Designing a minibinder against a Myxococcota acyl carrier protein

The target is an acyl carrier protein from Myxococcota: MSDAPNRDRVVAMVAKILKLEAEKINGSDRLREDLGMDSLASLELLSCISDELDVDIELDEAMELVTIDDACAFVDRVSSEQRGA

The starting binder is a helical miniprotein of 94 residues: SLDRVFRELERVAGRFRFTERQRRQARLALRVLRDAWERRGPRAFLRRFAEDVAGLDAADVRRRAEEYDEQGDTETALRLFRRYAVIALVELAQ

In silico complex, binder last:
């Protein structure tokens, strides 16, 4: 499954949650250290991803994501596993 | 007790004028918080969340969520409801 549509979705979710401009978010940006994502924001992101993809995701999985690219890869894996099941 | 806190949180969530999507997000947030607590325990929960809500008062956060809900800004109300839920659980863990 292509990851291009999921990247735009992930960046939009993060931008909305953190009140950042989506255009200024880069794939190499670290969620916590560069973008300021805390555990509450991680909960919001997880909830949005879970709702949009209709999947069960644990908070520990969301907390292990380091960069925007990591988040995109995670969403791609979960989406692929859901459709391939 | 953990069960009592989550039952109260569900009841509180039901008072907001959330859309169907927002209600799903509220329920998912509560389920995720419960799973995190049950898998790792209250000490790990505190380590993860206590700083995020330090200095916040549960009643004030809930009141503000209700004010945004009355104004029709249910997205901000949902964001504050999640914060309220975390505060309640941090207080239980302490």
């Amino acid at each position: 499954m292509s990851d291009a549509p999921n990247r735009d979705r992930v960046v939009a979710m993060v931008a909305k949650i953190l009140k950042l401009e989506a255009e200024k978010i880069n794939g190499s940006d670290r969620l916590r250290e560069d973008l300021g994502m805390d555990s509450l924001a991680s909960l919001e992101l997880l909830s949005c991803i879970s709702d949009e993809l209709d999947v069960d995701i644990e908070l520990d999985e969301a907390m292990e994501l380091v960069t925007i690219d990591d988040a995109c890869a995670f969403v791609d894996r979960v989406s692929s596993e859901q459709r391939g099941a | 007790s953990l069960d009592r806190v989550f039952r109260e949180l569900e009841r509180v969530a039901g008072r907001f004028r959330f859309t169907e999507r927002q209600r799903r997000q509220a329920r998912l947030a509560l389920r995720v918080l419960r799973d995190a607590w049950e898998r790792r325990g209250p000490r790990a929960f505190l380590r993860r969340f206590a700083e995020d809500v330090a200095g916040l008062d549960a009643a004030d956060v809930r009141r503000r969520a209700e004010e945004y809900d009355e104004q029709g800004d249910t997205e901000t109300a949902l964001r504050l409801f999640r914060r309220y839920a975390v505060i309640a659980l941090v207080e239980l863990a302490q």

The site on the target is a hydrophobic patch (Leu40, Leu43, Leu46, Leu59, Met63) bordered by serines and by acidic residues, including Asp38, Glu44, Asp51, Asp56, Glu58 and Asp60. The binder meets it with helices 2, 3 and 5. Every structure and outcome here is computed, and none is measured. Each variant carries binder mutations and is compared with the template, the best design so far.

The first variant changes glutamate 75 to lysine and valine 86 to asparagine, and is predicted to bind far worse. Both lie in helix 5, where Glu75 has no steady partner and Val86 rests against target Leu40. A polar amide may suit that leucine poorly, but the variant cannot be placed reliably on the target, and neither mutation is tested alone.

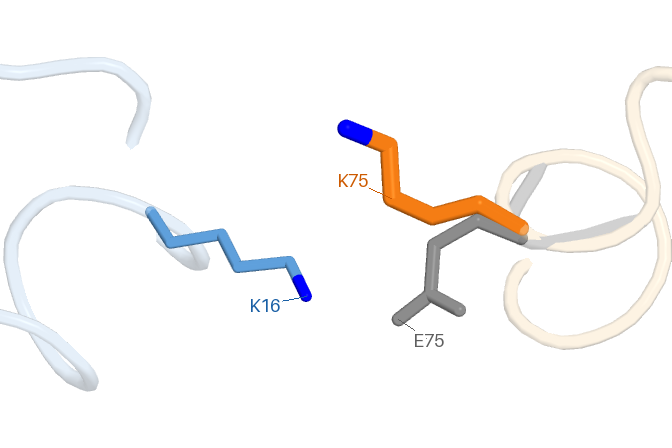
Glutamate 75 to lysine near target Lys16, with the variant laid onto the template's pose, the old side chain in gray, the new in orange and the target residue in blue. Here and below, any dashes link polar atoms that lie close in one sampled model; the text counts only contacts that most of the models share.

Mutating valine 53 to asparagine in helix 3 is expected to give a weaker binder. Val53 only grazes target Leu40, and Asn53 has no lasting contact. Next door, binder Asp52 gains a hydrogen bond to target Ser39 but loses its hold on Leu40, while binder Arg48 loses its backbone bond to Ser39. The valine may therefore help position its neighbours.

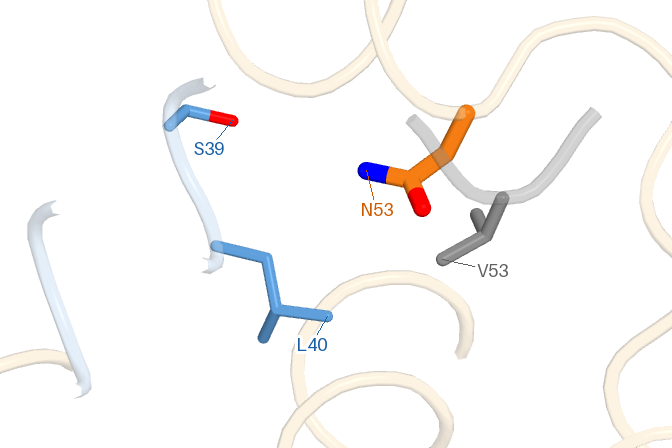
Valine 53 to asparagine, with target Ser39 and Leu40.

With valine 32 to glutamine and glutamate 75 to aspartate, the design is predicted to bind better, and it becomes the template. In helix 2, Val32 touches target Leu43, Leu46 and Leu59. Gln32 keeps only Leu46 but hydrogen-bonds to target Ser47 and Ser50. Position 75 has no steady contact either way, so an amide among serines is a plausible explanation, though the pair shares the credit.

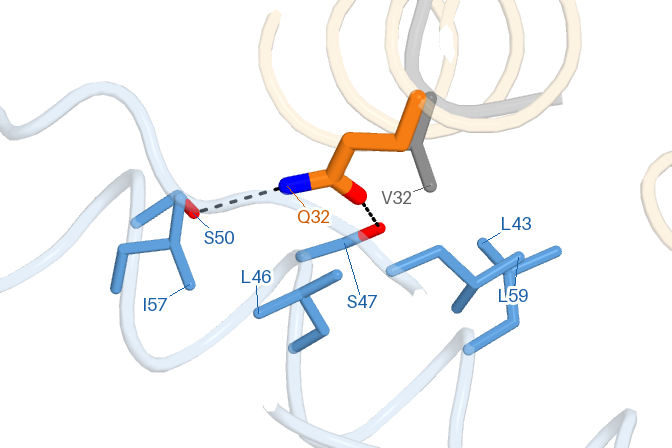
Valine 32 to glutamine, with target Leu43, Leu46, Ser47, Ser50 and Leu59.

Changing arginine 24 to leucine and arginine 48 to glutamate is expected to make a much weaker binder. Leu24 still lies against target Asp51 but cannot form the salt bridge. Glu48 trades a bridge with target Asp60 for one with target Arg32, and binder Arg39 picks up Asp60. These new pairs apparently fail to offset removing two positive charges from an acidic site.

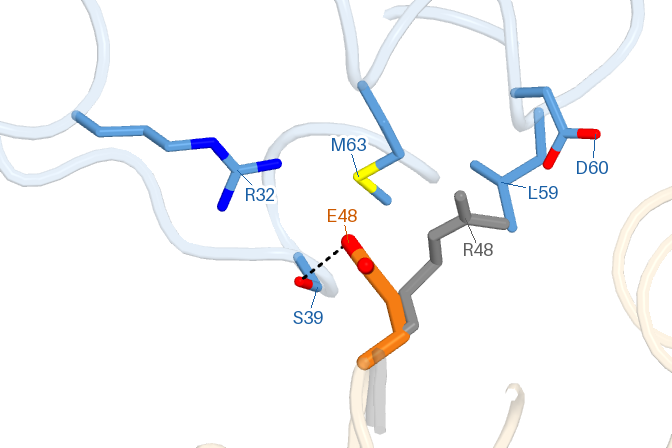
Arginine 48 to glutamate, with target Arg32, Ser39, Asp60 and Met63.

A variant with glutamine 25 to alanine and arginine 40 to histidine is predicted to bind far worse. In the template, these helix 2 residues meet target Asp51 and Asp60 respectively, the arginine through a salt bridge. Alanine is short and histidine mostly neutral, so both contacts may suffer, but there is no dependable model of the complex to check.

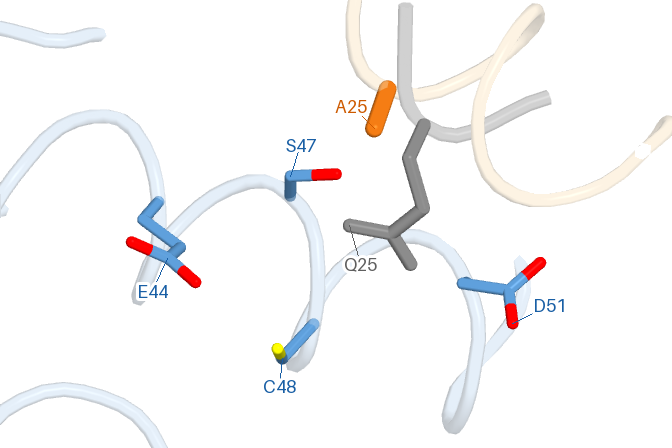
Glutamine 25 to alanine, with target Glu44, Ser47, Cys48 and Asp51.

Returning glutamine 32 to valine while changing aspartate 52 to glutamate leaves predicted binding about the same, and the template stands. Val32 gives up the serine bonds and again touches three target leucines. Glu52, like aspartate, hydrogen-bonds to the backbone of target Ser39 and Leu40. Both positions may tolerate either residue, or opposing effects may cancel.

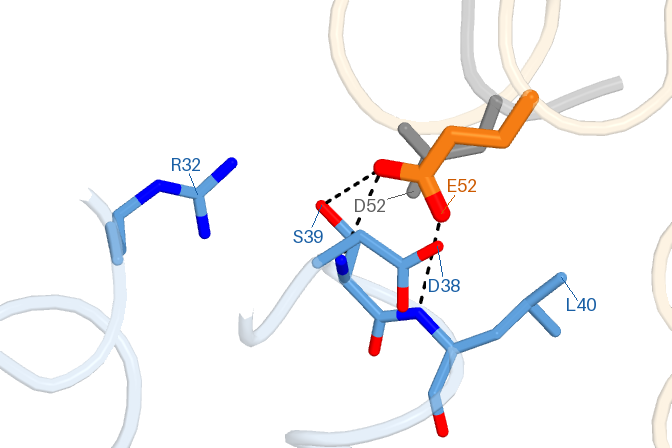
Aspartate 52 to glutamate, with target Arg32, Asp38, Ser39 and Leu40.

The combination of glutamine 32 to arginine and arginine 40 to leucine is expected to be a weaker binder. Binder Arg32 reaches target Asp56 and the Ile57 backbone, but binder Leu28 comes away from target Ser50 and Asp51. Leu40 of the binder has no steady partner, and target Asp60 loses its bridges from positions 40 and 48 while gaining one from Arg39. The losses seem to outweigh the gains.

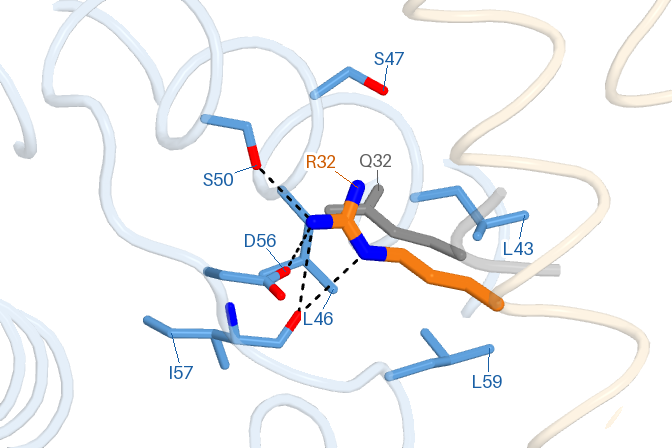
Glutamine 32 to arginine, with target Leu43, Leu46, Ser50, Asp56 and Ile57.

When helix 5 carries arginine 83 to phenylalanine, the design is predicted to bind worse. Both side chains lie against target Leu40, but binder Asp52 loses its bond to that leucine's backbone, as it does with Asn53. The ring may disturb this corner of the interface, or the positive charge may be missed.

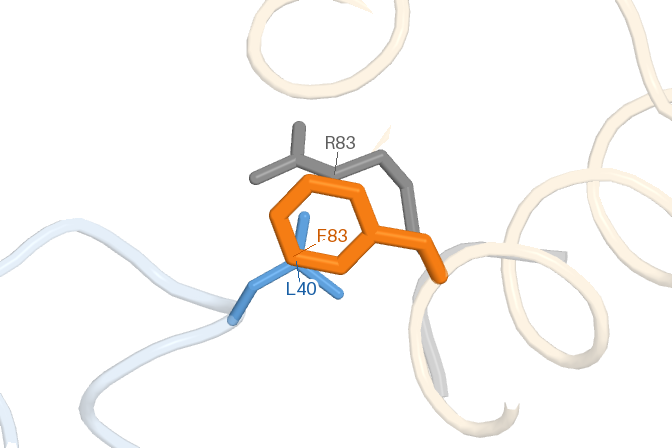
Arginine 83 to phenylalanine, with target Leu40.

Mutating alanine 36 to phenylalanine in helix 2 makes little difference to predicted binding, so the template is unchanged. Alanine touches target Leu59, and the ring extends that contact to Asp60. Binder Arg48 meanwhile loses its salt bridge to Asp60 and sits near target Arg32, which may cancel any benefit.

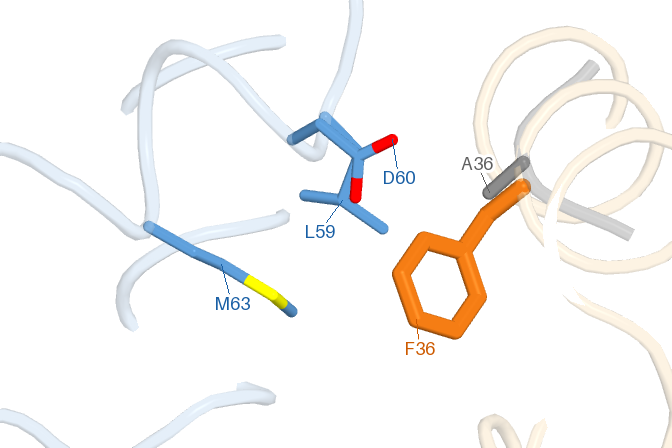
Alanine 36 to phenylalanine, with target Leu59, Asp60 and Met63.

Glutamine 25 to glutamate together with arginine 48 to leucine is expected to yield a much weaker binder. Glu25 puts a negative charge beside target Asp51. Leu48 keeps the backbone bond to target Ser39 and the contact with Met63, but not the bridge to Asp60. Both mutations make the binder more negative, which probably suits this acidic surface badly.

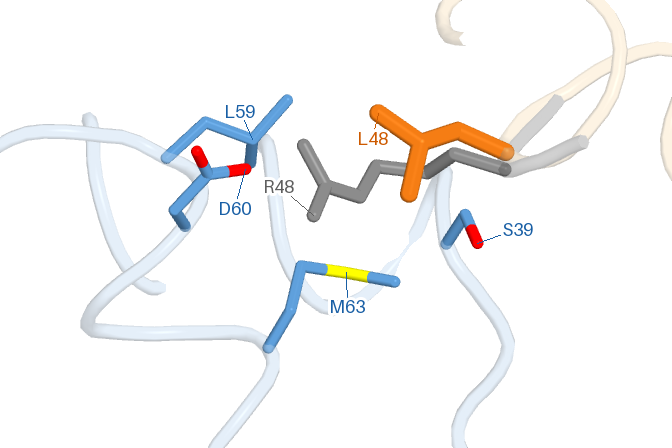
Arginine 48 to leucine, with target Ser39, Leu59, Asp60 and Met63.

With arginine 79 to lysine in helix 5, the design is predicted to bind about equally well, and the template keeps arginine. Lysine preserves the salt bridge to target Glu44 and adds a hydrogen bond to the backbone of target Ile17. Either positive side chain seems to serve.

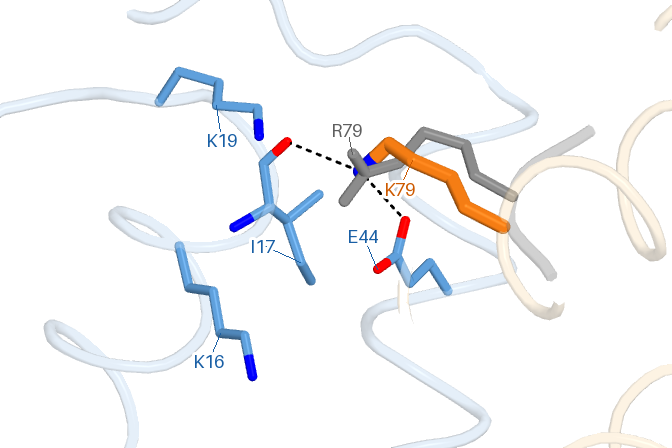
Arginine 79 to lysine, with target Lys16, Ile17, Lys19 and Glu44.

Changing arginine 79 to tryptophan and arginine 83 to phenylalanine gives a design predicted to bind far worse. The arginines normally meet target Glu44 and Leu40, and the variant has no trustworthy placement. Phe83 is unfavorable alone, and tryptophan's inability to form a salt bridge plausibly adds to the cost.

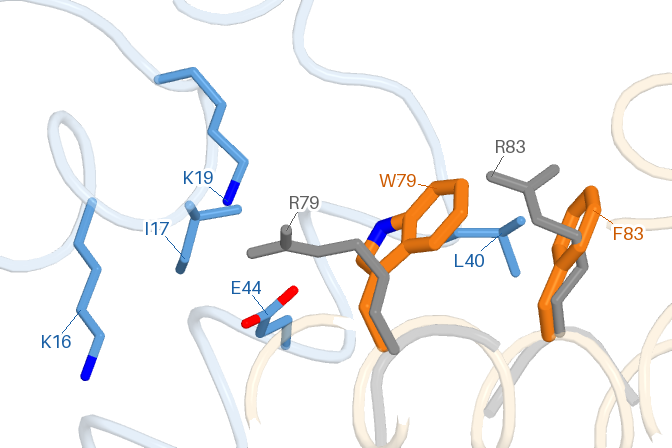
Arginine 79 to tryptophan and arginine 83 to phenylalanine, with target Lys19, Leu40 and Glu44.

The variant with aspartate 35 to arginine is expected to be a stronger binder and becomes the template. Asp35, in helix 2, has no steady contact, whereas Arg35 forms salt bridges with target Asp56 and Glu58. The gain belongs to this single mutation, probably because a long, positive side chain can reach the acidic loop.

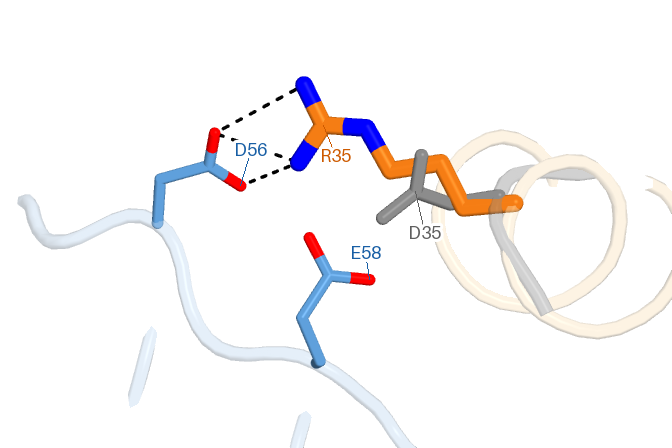
Aspartate 35 to arginine, with target Asp56 and Glu58.

After arginine 39 to tyrosine and aspartate 52 to tyrosine, predicted binding is far worse. Tyr39 loses the bridge to target Glu58 and merely brushes Asp60. Tyr52 removes the like-charge pairing with target Asp38 and hydrogen-bonds to target Arg32, but forfeits the backbone bonds to Ser39 and Leu40. Carboxylates accept bonds from backbone amides well, so either loss could matter.

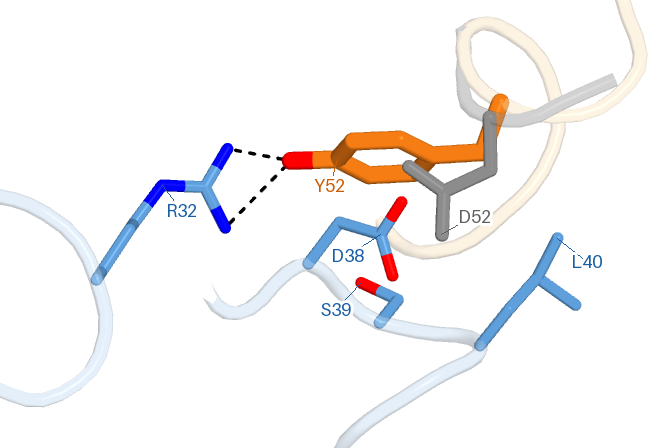
Aspartate 52 to tyrosine, with target Arg32, Asp38, Ser39 and Leu40.

Alanine 29 to glutamine, in helix 2, is expected to produce a much weaker binder. Gln29 keeps alanine's contact with target Leu43 and bonds to Ser47, while binder Gln32 loses its own bond to that serine. This exchange hardly explains so large a drop, though crowding is one possibility.

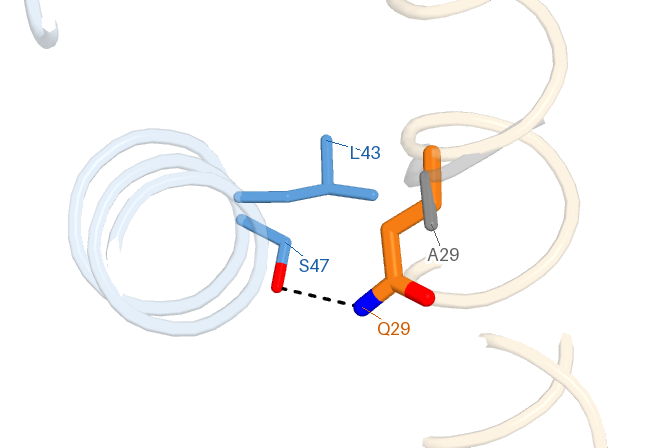
Alanine 29 to glutamine, with target Leu43 and Ser47.

With arginine 24 to asparagine and alanine 36 to phenylalanine, the design is predicted to bind better, and both mutations are kept. Asn24 replaces the salt bridge to target Asp51 with a hydrogen bond. Nearby, binder Gln25 gains a bond to Asp51 and touches target Cys48, and binder Leu28 reaches target Ser47, although Gln32 loses its bond there. Phe36 again covers target Leu59 and Asp60, and the Arg48 bridge again disappears. Since Phe36 alone is neutral on an earlier template, the gain may come from Asn24 or from the combination.

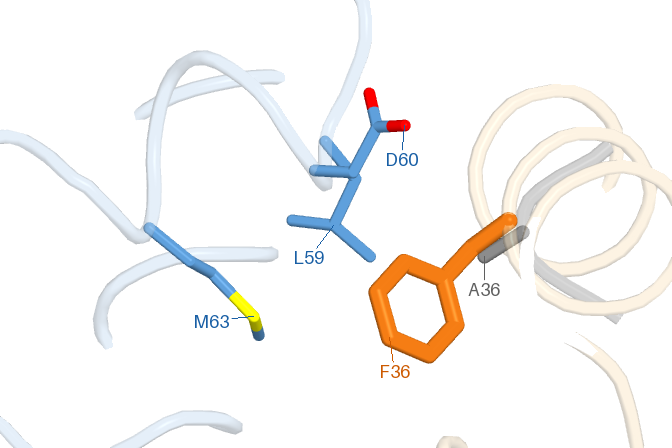
Alanine 36 to phenylalanine, beside target Leu59, Asp60 and Met63.

This design is the best overall and is predicted to bind far better than the start. It carries Asn24, Gln32, Arg35, Phe36 and Asp75: SLDRVFRELERVAGRFRFTERQRNQARLALRQLRRFWERRGPRAFLRRFAEDVAGLDAADVRRRAEEYDEQGDTDTALRLFRRYAVIALVELAQ

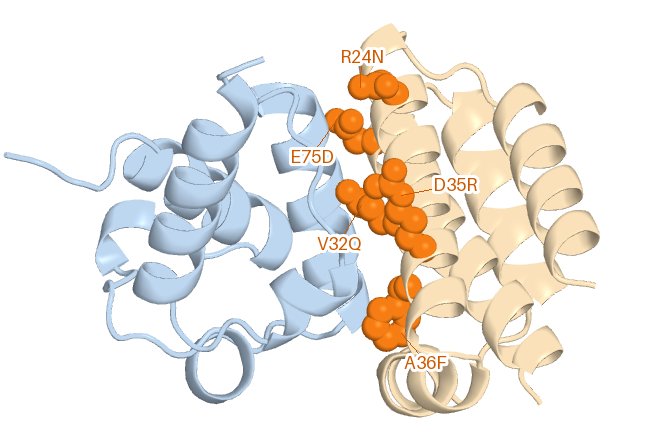
The whole final complex, with the target in pale blue, the binder in pale orange and the side chains that differ from the start as orange spheres.

The predictions favor a binder that covers the target's leucines and meets its acidic border with positive charge. Binder Arg21, Arg31, Arg35 and Arg39 pair with the stretch holding target Asp51, Asp56 and Glu58, while Arg82 and either arginine or lysine at 79 pair with target Glu44. Binder Leu28, a small Ala29, Leu33, Phe49 and Val86 provide nonpolar packing, and position 36 has room for a ring. Neutral amides at binder positions 24, 25 and 32 suit target Ser50 and Asp51, and a carboxylate at 52 suits the backbone of target Ser39 and Leu40.

On the binder, the predictions disfavor glutamine at 29, asparagine at 53 and phenylalanine at 83. Paired mutations also argue, less certainly, against replacing arginine 39, 40, 48 or 79 with a side chain lacking positive charge, and against alanine or glutamate at 25, tyrosine at 52 and asparagine at 86.